# Side-chain replacements in a minibinder against DNA repair protein MmcB-related protein

The target is DNA repair protein MmcB-related protein.

Target sequence: MTTDMLELGVFKLFEDGNYQALIPRVQRRFKIHECDIIVVTNDDYIYEIELKVSVSDCKRDREKEHQHKDLYNRLKYQYFALPMSIVDECIDFIPEHFGIIVINDETLEGSFIRKAELNKKHRRISKGELINLLTTGCKRYFQKLDSIWKKEDDNEETEE

Starting binder sequence: MKVIVIKGGKELPEYTLDGEELELSPSEVLKFAKVIAEYLKLKYGKDFSIEQKGNVIYIIEEN

Folding the sequences together gives this model.
Amino acid sequence: MTTDMLELGVFKLFEDGNYQALIPRVQRRFKIHECDIIVVTNDDYIYEIELKVSVSDCKRDREKEHQHKDLYNRLKYQYFALPMSIVDECIDFIPEHFGIIVINDETLEGSFIRKAELNKKHRRISKGELINLLTTGCKRYFQKLDSIWKKEDDNEETEE
Amino acid sequence: MKVIVIKGGKELPEYTLDGEELELSPSEVLKFAKVIAEYLKLKYGKDFSIEQKGNVIYIIEEN
């Protein structure tokens, strides 16, 4: 499973839920550390979803998470999302306060298998912060289309 | 609607999914239960059946 497939599986999981927005690849801003996906609730709270496609990524991420705790932590919930095939090898490296989302490697269907613990320091985002996140999401959509177009152009030599 | 996993005749509370807490429709809960059953098959190497009794979906280890 690629990171793009895992990202899509997470978006599909949250598509059926009540949320305001999902924003991919959010760099450090307004006292929020870098996140693979931010979920904005209808009440203007934010979750983090971290994408891990390999066991090696899970092992390295535990060290990064210690450094991330030195940033402002206004996130309500934090989740790892993983391919179903690697969850059991990763689970001991996932911090206990993180929830776990599994995505089926073939169908991209997903579920929660462990609920995240509530962060007592969580805070709502302002309307200005929401607009900035939405603007980032719009930019990421265009960047993804541009990337797909360039891959189609480069794949003229595709043998399959 | 709620998902309860049973293995060896006992509930596994770590896999309980509370659809009301997550604001999920019954169809969403059933969809997630199927994914959980697939995960448990990979984890334990055994098939799990899905049975609905009223407002609860049971995921039960097969022999």

All structures here are predicted, and every effect on binding is computed from them rather than measured.

## Trial 1: F32Q

F32Q greatly improves predicted target engagement relative to the starting design. Phe32, in the binder's first helix, lies against target Leu13, Ser111 and Phe112. Gln32 still touches Leu13 and Ser111, and adds hydrogen bonds to Ser111 and the backbone of Phe112. An amide can both donate and accept hydrogen bonds, so it probably satisfies polar groups on this target strand that a phenyl ring can only cover. This variant becomes the template, the best design so far, on which the next trial is built.

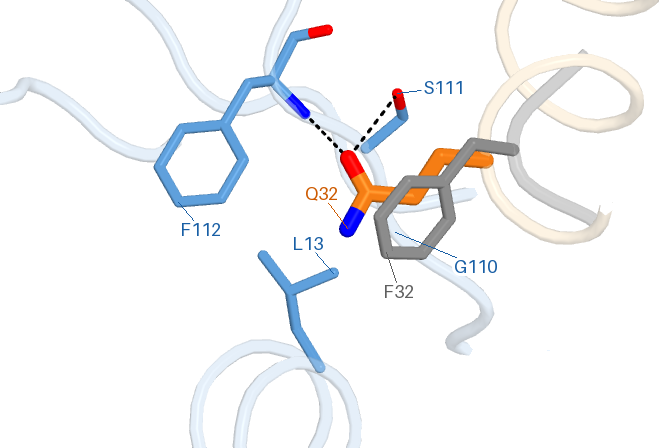
F32Q beside target Leu13, Ser111 and Phe112, with the old side chain gray, the new one orange and target residues blue. These views use one predicted model apiece and draw its polar contacts as dashes; the discussion ignores those that don't recur across predictions.

## Trial 2: K43E

With K43E, predicted binding gets much worse. Lys43, farther along the same binder helix, rests against target Asp88 and forms a salt bridge with it. The glutamate variant has no reliable docked arrangement. The likely cause is that an attractive pair becomes a pair of negative charges. The template keeps Lys43.

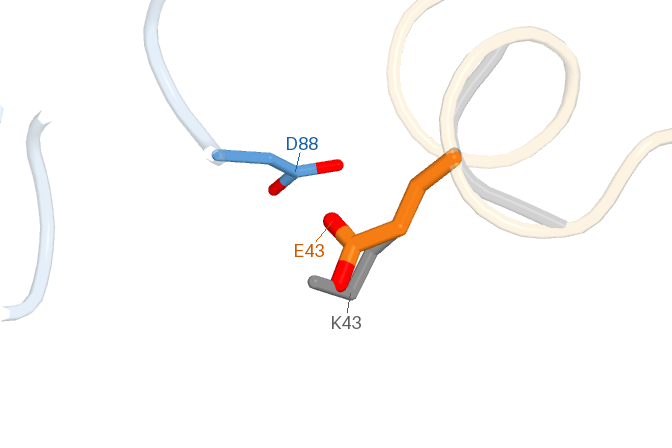
K43E near target Asp88, with the variant overlaid on the template's pose.

## Trial 3: Y39W

Computed against the template, Y39W is positive for binding. The binder's helical Tyr39 contacts target Met84, Val87 and Ile113, and also touches and hydrogen-bonds to Asp88. Trp39 gives up Asp88 but keeps the nonpolar partners, while binder Leu24 gains contact with target Phe112. The broader indole ring plausibly covers this hydrophobic patch well enough to outweigh the lost hydrogen bond. Trp39 enters the template.

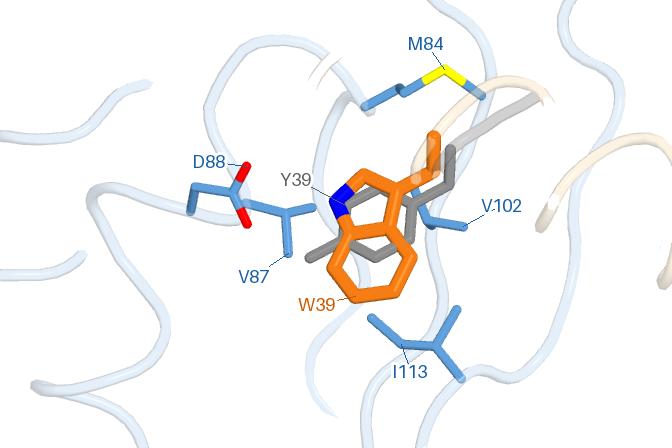
Y39W among target Met84, Val87, Asp88 and Ile113.

## Trial 4: E23L

The predicted effect of E23L leaves engagement comparable to the template's. Glu23, in a binder loop, has no lasting contact with the target. Leu23 lies against target Tyr19 and makes a main-chain hydrogen bond with Asn18, and the backbone of neighboring binder Leu22 bonds to Tyr19. These added contacts bring no clear advantage, and the replacement is not adopted here.

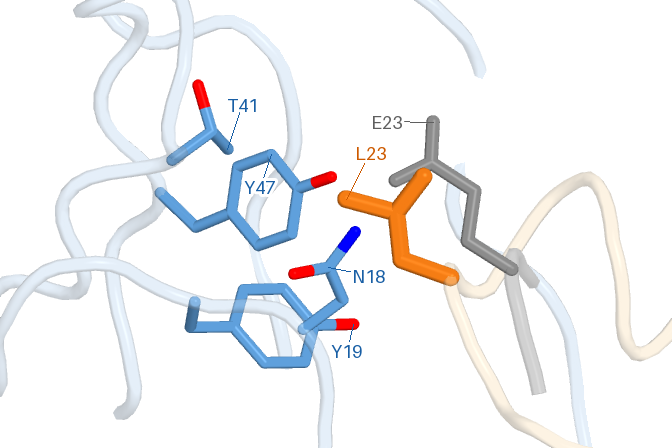
E23L near target Asn18 and Tyr19.

## Trial 5: E28F, Q32E and V35E

When E28F, Q32E and V35E are made together, modelled binding falls sharply. All lie in the binder's first helix. In the template, Glu28 grazes target Asp16 and Gly17, Gln32 hydrogen-bonds to Ser111 and Phe112, and Val35 sits on Glu109, Gly110 and Ser111. The variant cannot be placed on the target with confidence.

Glutamate at 32 lacks the amide's hydrogen-bond donor, and glutamate at 35 would bring negative charge toward target Glu109. Either could be costly, as could the new phenylalanine, but the trial cannot separate them. None is kept.

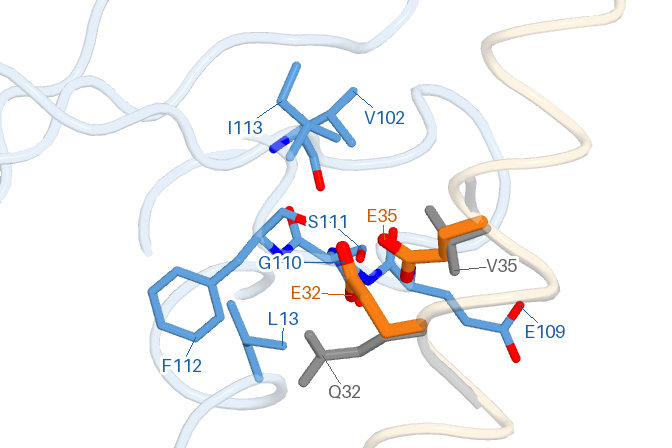
Q32E and V35E overlaid on the template's pose, near target Leu13, Glu109, Ser111 and Phe112.

## Trial 6: L17F

The computed outcome for L17F is strongly negative for binding. Leu17, in a binder loop, fits against target Phe112, whereas Phe17 only brushes it. Aromatic rings can pair favorably, but they need the right spacing and angle, and the rigid ring may be unable to settle where the branched leucine does. Leu17 stays.

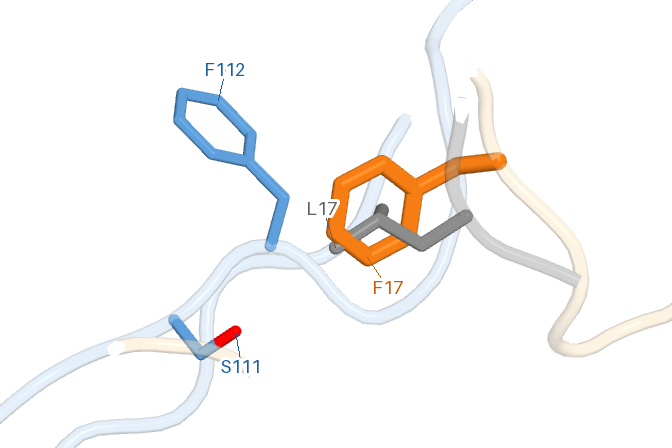
L17F beside target Ser111 and Phe112.

## Trial 7: L22Q, E28P and I36M

Together, L22Q, E28P and I36M reduce predicted engagement. The binder's loop residue Leu22 contacts target Phe112 and Lys115, but Gln22 holds no stable contact. In the helix, Pro28 loses the light touch of Glu28 on target Asp16 and Gly17, while Met36 rests on target Ile113, which Ile36 only skims.

The binder shifts on the target. Its Glu21 reaches target Phe112, its Leu24 reaches Tyr47, and its Ser25 bonds to the Leu13 backbone, but Gln32 loses a hydrogen bond to Ser111. The loss of leucine packing and the backbone constraint of proline are both possible causes. The template is unchanged.

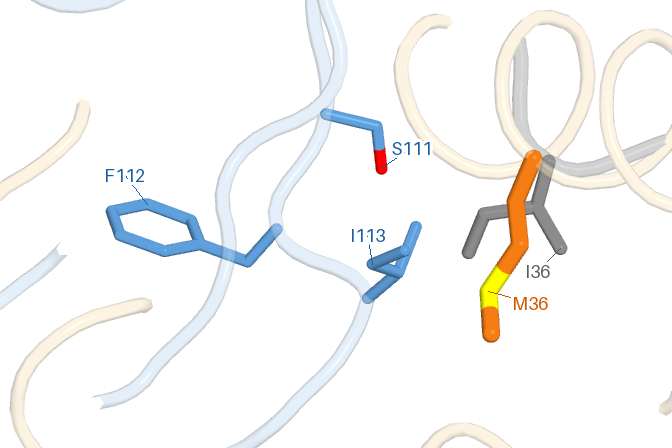
I36M beside target Ser111, Phe112 and Ile113.

## Trial 8: Q32R

For Q32R, binding is predicted to get much worse. Binder Arg32 still touches target Leu13 and Ser111, but exchanges glutamine's hydrogen bonds with Ser111 and Phe112 for bonding to the Leu13 backbone. Binder Glu21 and Leu22 lose their hold on the target, and binder Glu28 comes close to the like-charged target Asp16. Arginine is longer and its side chain only donates hydrogen bonds, which suggests that this site needs a particular geometry as well as polarity. Gln32 is retained.

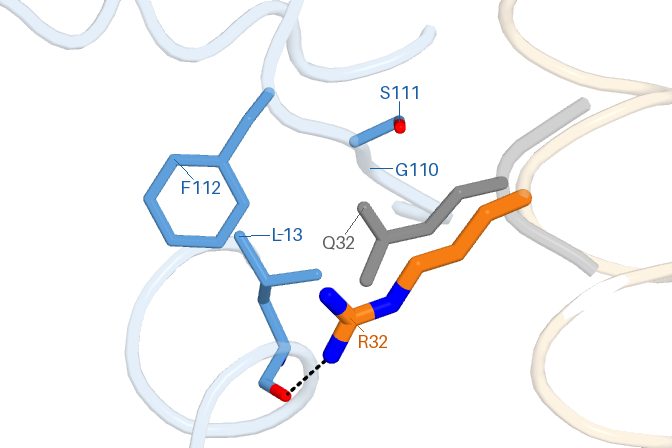
Q32R beside target Leu13, Ser111 and Phe112.

## Trial 9: L22K

Compared with the template, L22K is a large setback for computed binding. Binder Leu22 lies on target Phe112 and Lys115, whereas Lys22 meets Asn18 in a displaced complex. Binder Glu21 loses target Lys115, binder Leu24 loses Phe112, and binder Glu28 approaches the negative charge of Asp16. A charged side chain probably suits this spot poorly, beside an aromatic ring and another lysine, and the neighboring contacts seem to depend on it. The template keeps leucine.

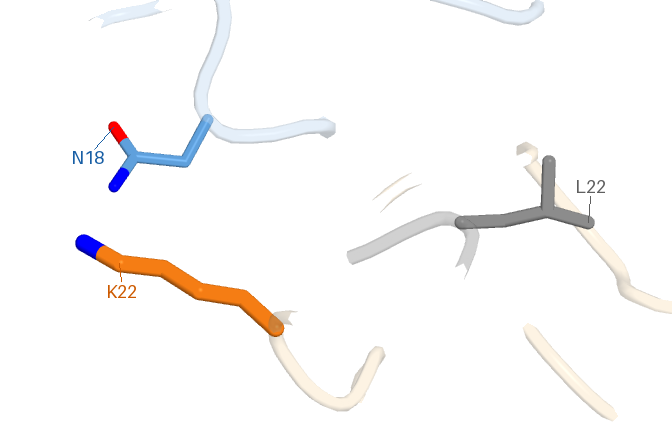
L22K near target Asn18, with the old binder superimposed on the new pose.

## Trial 10: K7R, Y15F and E23L

The combination of K7R, Y15F and E23L improves predicted engagement. Position 7, in the binder's first strand, makes no persistent target contact as lysine or arginine. In the binder's loops, Phe15 lightly touches target Ile113 and Leu23 lies on target Tyr19, where Tyr15 and Glu23 had no regular partners. Binder Leu17 also gains contact with target Arg114.

E23L alone made little difference in trial 4, so the gain presumably involves at least one of the other replacements, perhaps through better seating of the loops. No single one can be credited. All three pass into the template.

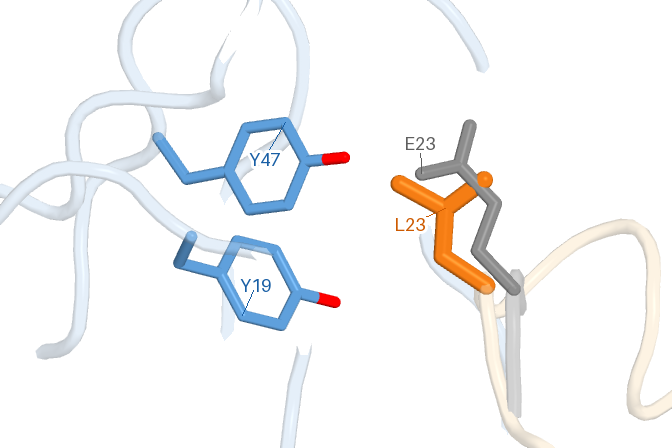
E23L beside target Tyr19 and Tyr47.

## Trial 11: W39Y

Returning to tyrosine with W39Y makes predicted binding worse. Like Trp39, binder Tyr39 contacts target Met84, Val87 and Ile113, and it restores the contact and hydrogen bond with Asp88. However, binder Leu17 loses target Arg114, and binder Glu21 loses target Lys115. The result agrees with trial 3: in both backgrounds, the larger ring appears to be worth more than the hydroxyl's bond. Trp39 remains.

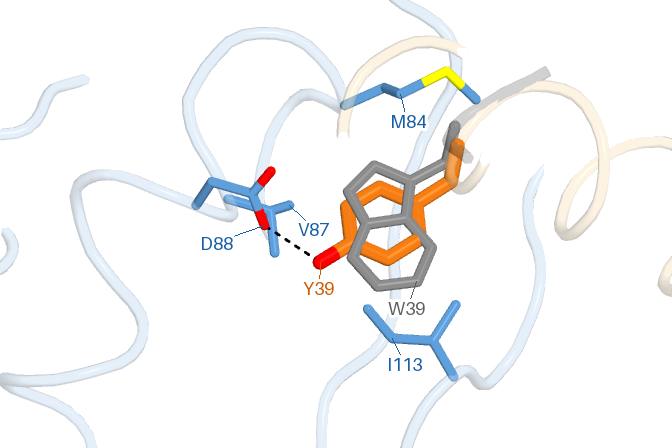
W39Y among target Met84, Val87, Asp88 and Ile113.

## Trial 12: E28R

Modelled against the template, E28R is negative for binding. Here the binder's helical Glu28 rests on target Asp16 and hydrogen-bonds to the backbone of Gly17. Arg28 trades these interactions for a salt bridge with Asp16. Binder Leu22 loses target Lys115, although an unfavorable approach between binder Glu38 and target Glu109 also disappears. Salt bridges exposed to water often contribute little, and this one may not repay the lost backbone bond and packing. Glu28 is kept.

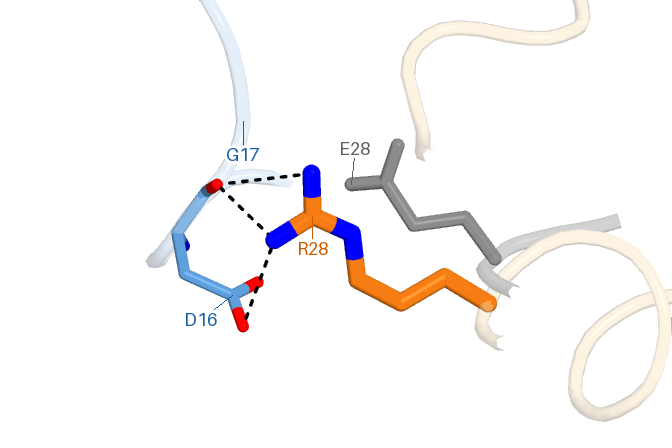
E28R beside target Asp16 and Gly17.

## Trial 13: Q32F

Q32F greatly reduces predicted engagement. The phenyl ring cannot supply the hydrogen bonds that the side chain of binder Gln32 makes with target Ser111 and the Phe112 backbone, and no dependable complex emerges. The direction matches trial 1 and supports the importance of the amide, though the contacts do not explain why phenylalanine allowed docking in the starting design and does not here. Gln32 stays in the template.

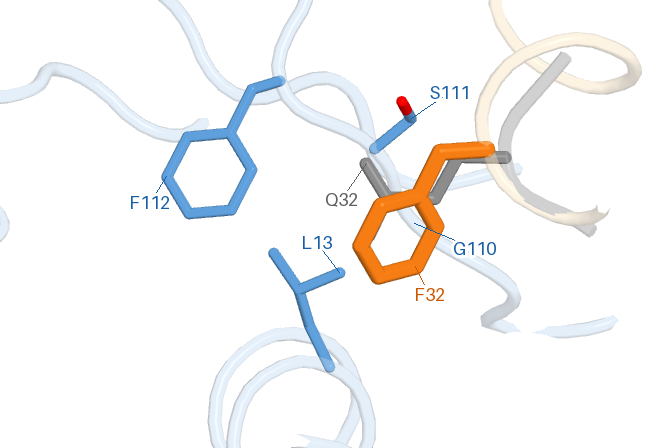
Q32F near target Leu13, Ser111 and Phe112.

## Trial 14: E14M

With E14M, computed binding gets worse. This binder loop position only grazes target Ile113, whether it holds glutamate or methionine, so the more hydrophobic side chain gains no packing. Elsewhere, binder Leu24 loses contact with target Phe112. An indirect effect on the loops is possible, but the local contacts do not account for the result. The replacement is dropped.

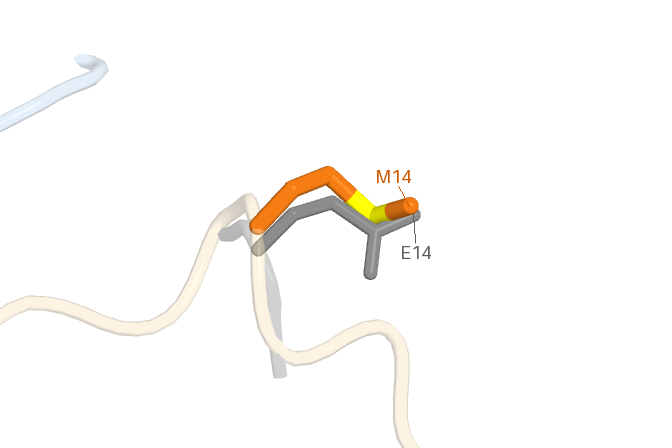
E14M, with no target residue close enough to be drawn.

## Trial 15: L22F

Relative to the template, the predicted outcome of L22F is unfavorable. Binder Phe22 preserves leucine's backbone hydrogen bond to target Tyr19 and its packing on Phe112 and Lys115, and it also reaches Tyr79. Meanwhile, binder Leu17 loses target Ile113 and Arg114, and binder Leu24 loses Phe112. The bulkier ring seems to gain its extra contact at its neighbors' expense. Leu22 is retained.

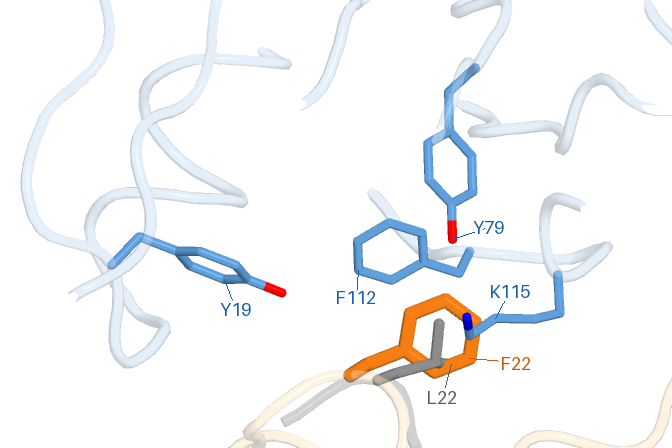
L22F among target Tyr19, Tyr79, Phe112 and Lys115.

## Trial 16: L24I

L24I lowers predicted engagement. Leu24, in a binder loop, leans on target Phe112, while Ile24 makes no sustained target contact. Binder Glu28 also loses its hydrogen bond to the target Gly17 backbone and sits close to the like charge of Asp16. Isoleucine has the same mass as leucine but branches nearer the backbone, which may alter both its reach and the shape of the loop. The template keeps Leu24.

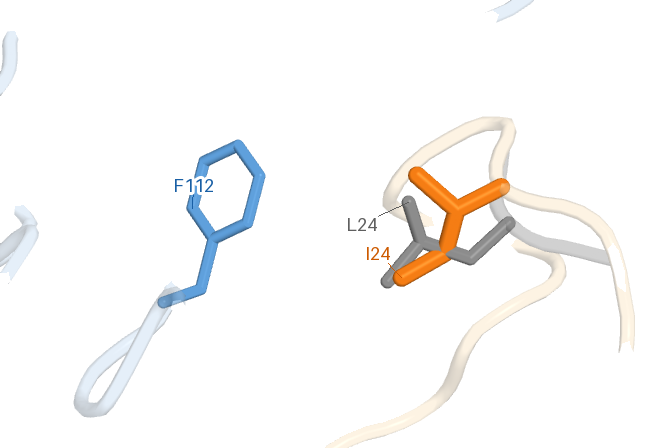
L24I beside target Phe112.

## The resulting design

The best design overall is the template from trial 10, carrying K7R, Y15F, E23L, F32Q and Y39W. Its predicted binding is far better than that of the starting design, and its interface is modelled with confidence.

Final binder sequence: MKVIVIRGGKELPEFTLDGEELLLSPSEVLKQAKVIAEWLKLKYGKDFSIEQKGNVIYIIEEN

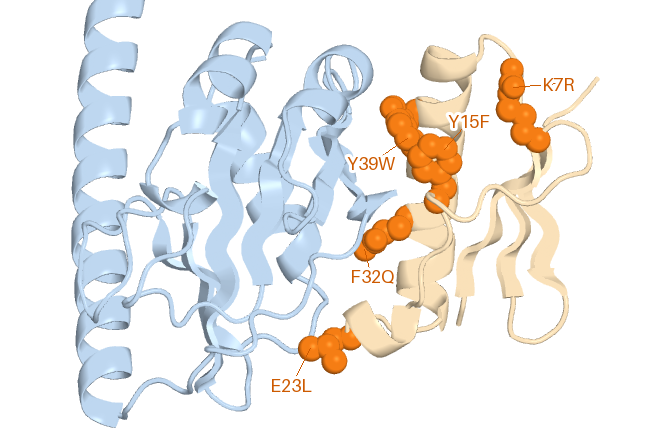
The whole final complex, with the target pale blue, the binder pale orange and side chains that differ from the start as orange spheres.

## What the target wants from a binder

Along the binder's helix, the predictions favor glutamine at 32, hydrogen-bonded to target Ser111 and the Phe112 backbone, and tryptophan at 39, covering Met84, Val87 and Ile113. They favor lysine over glutamate at 43, opposite Asp88, and glutamate over arginine at 28, next to the Gly17 backbone. Binder Val35 on target Glu109 to Ser111, Glu38 bonded to target Asn104, and Leu42 on target Met84 complete this face, although none is tested alone.

In the binder's loops, the predictions favor leucine at 17, 22 and 24, set against the target stretch from Phe112 to Lys115. Binder Glu21 adds contact with target Lys115, and binder Leu23 touches target Tyr19, though with no clear benefit by itself.

The predictions argue against an acid facing target Asp88, phenylalanine or arginine at binder position 32, methionine at 14, and replacing the loop leucines with phenylalanine at 17 or 22, lysine at 22 or isoleucine at 24. Overall, they favor side chains that fit while preserving their neighbors' contacts, even over alternatives that offer a new salt bridge, hydrogen bond or aromatic contact.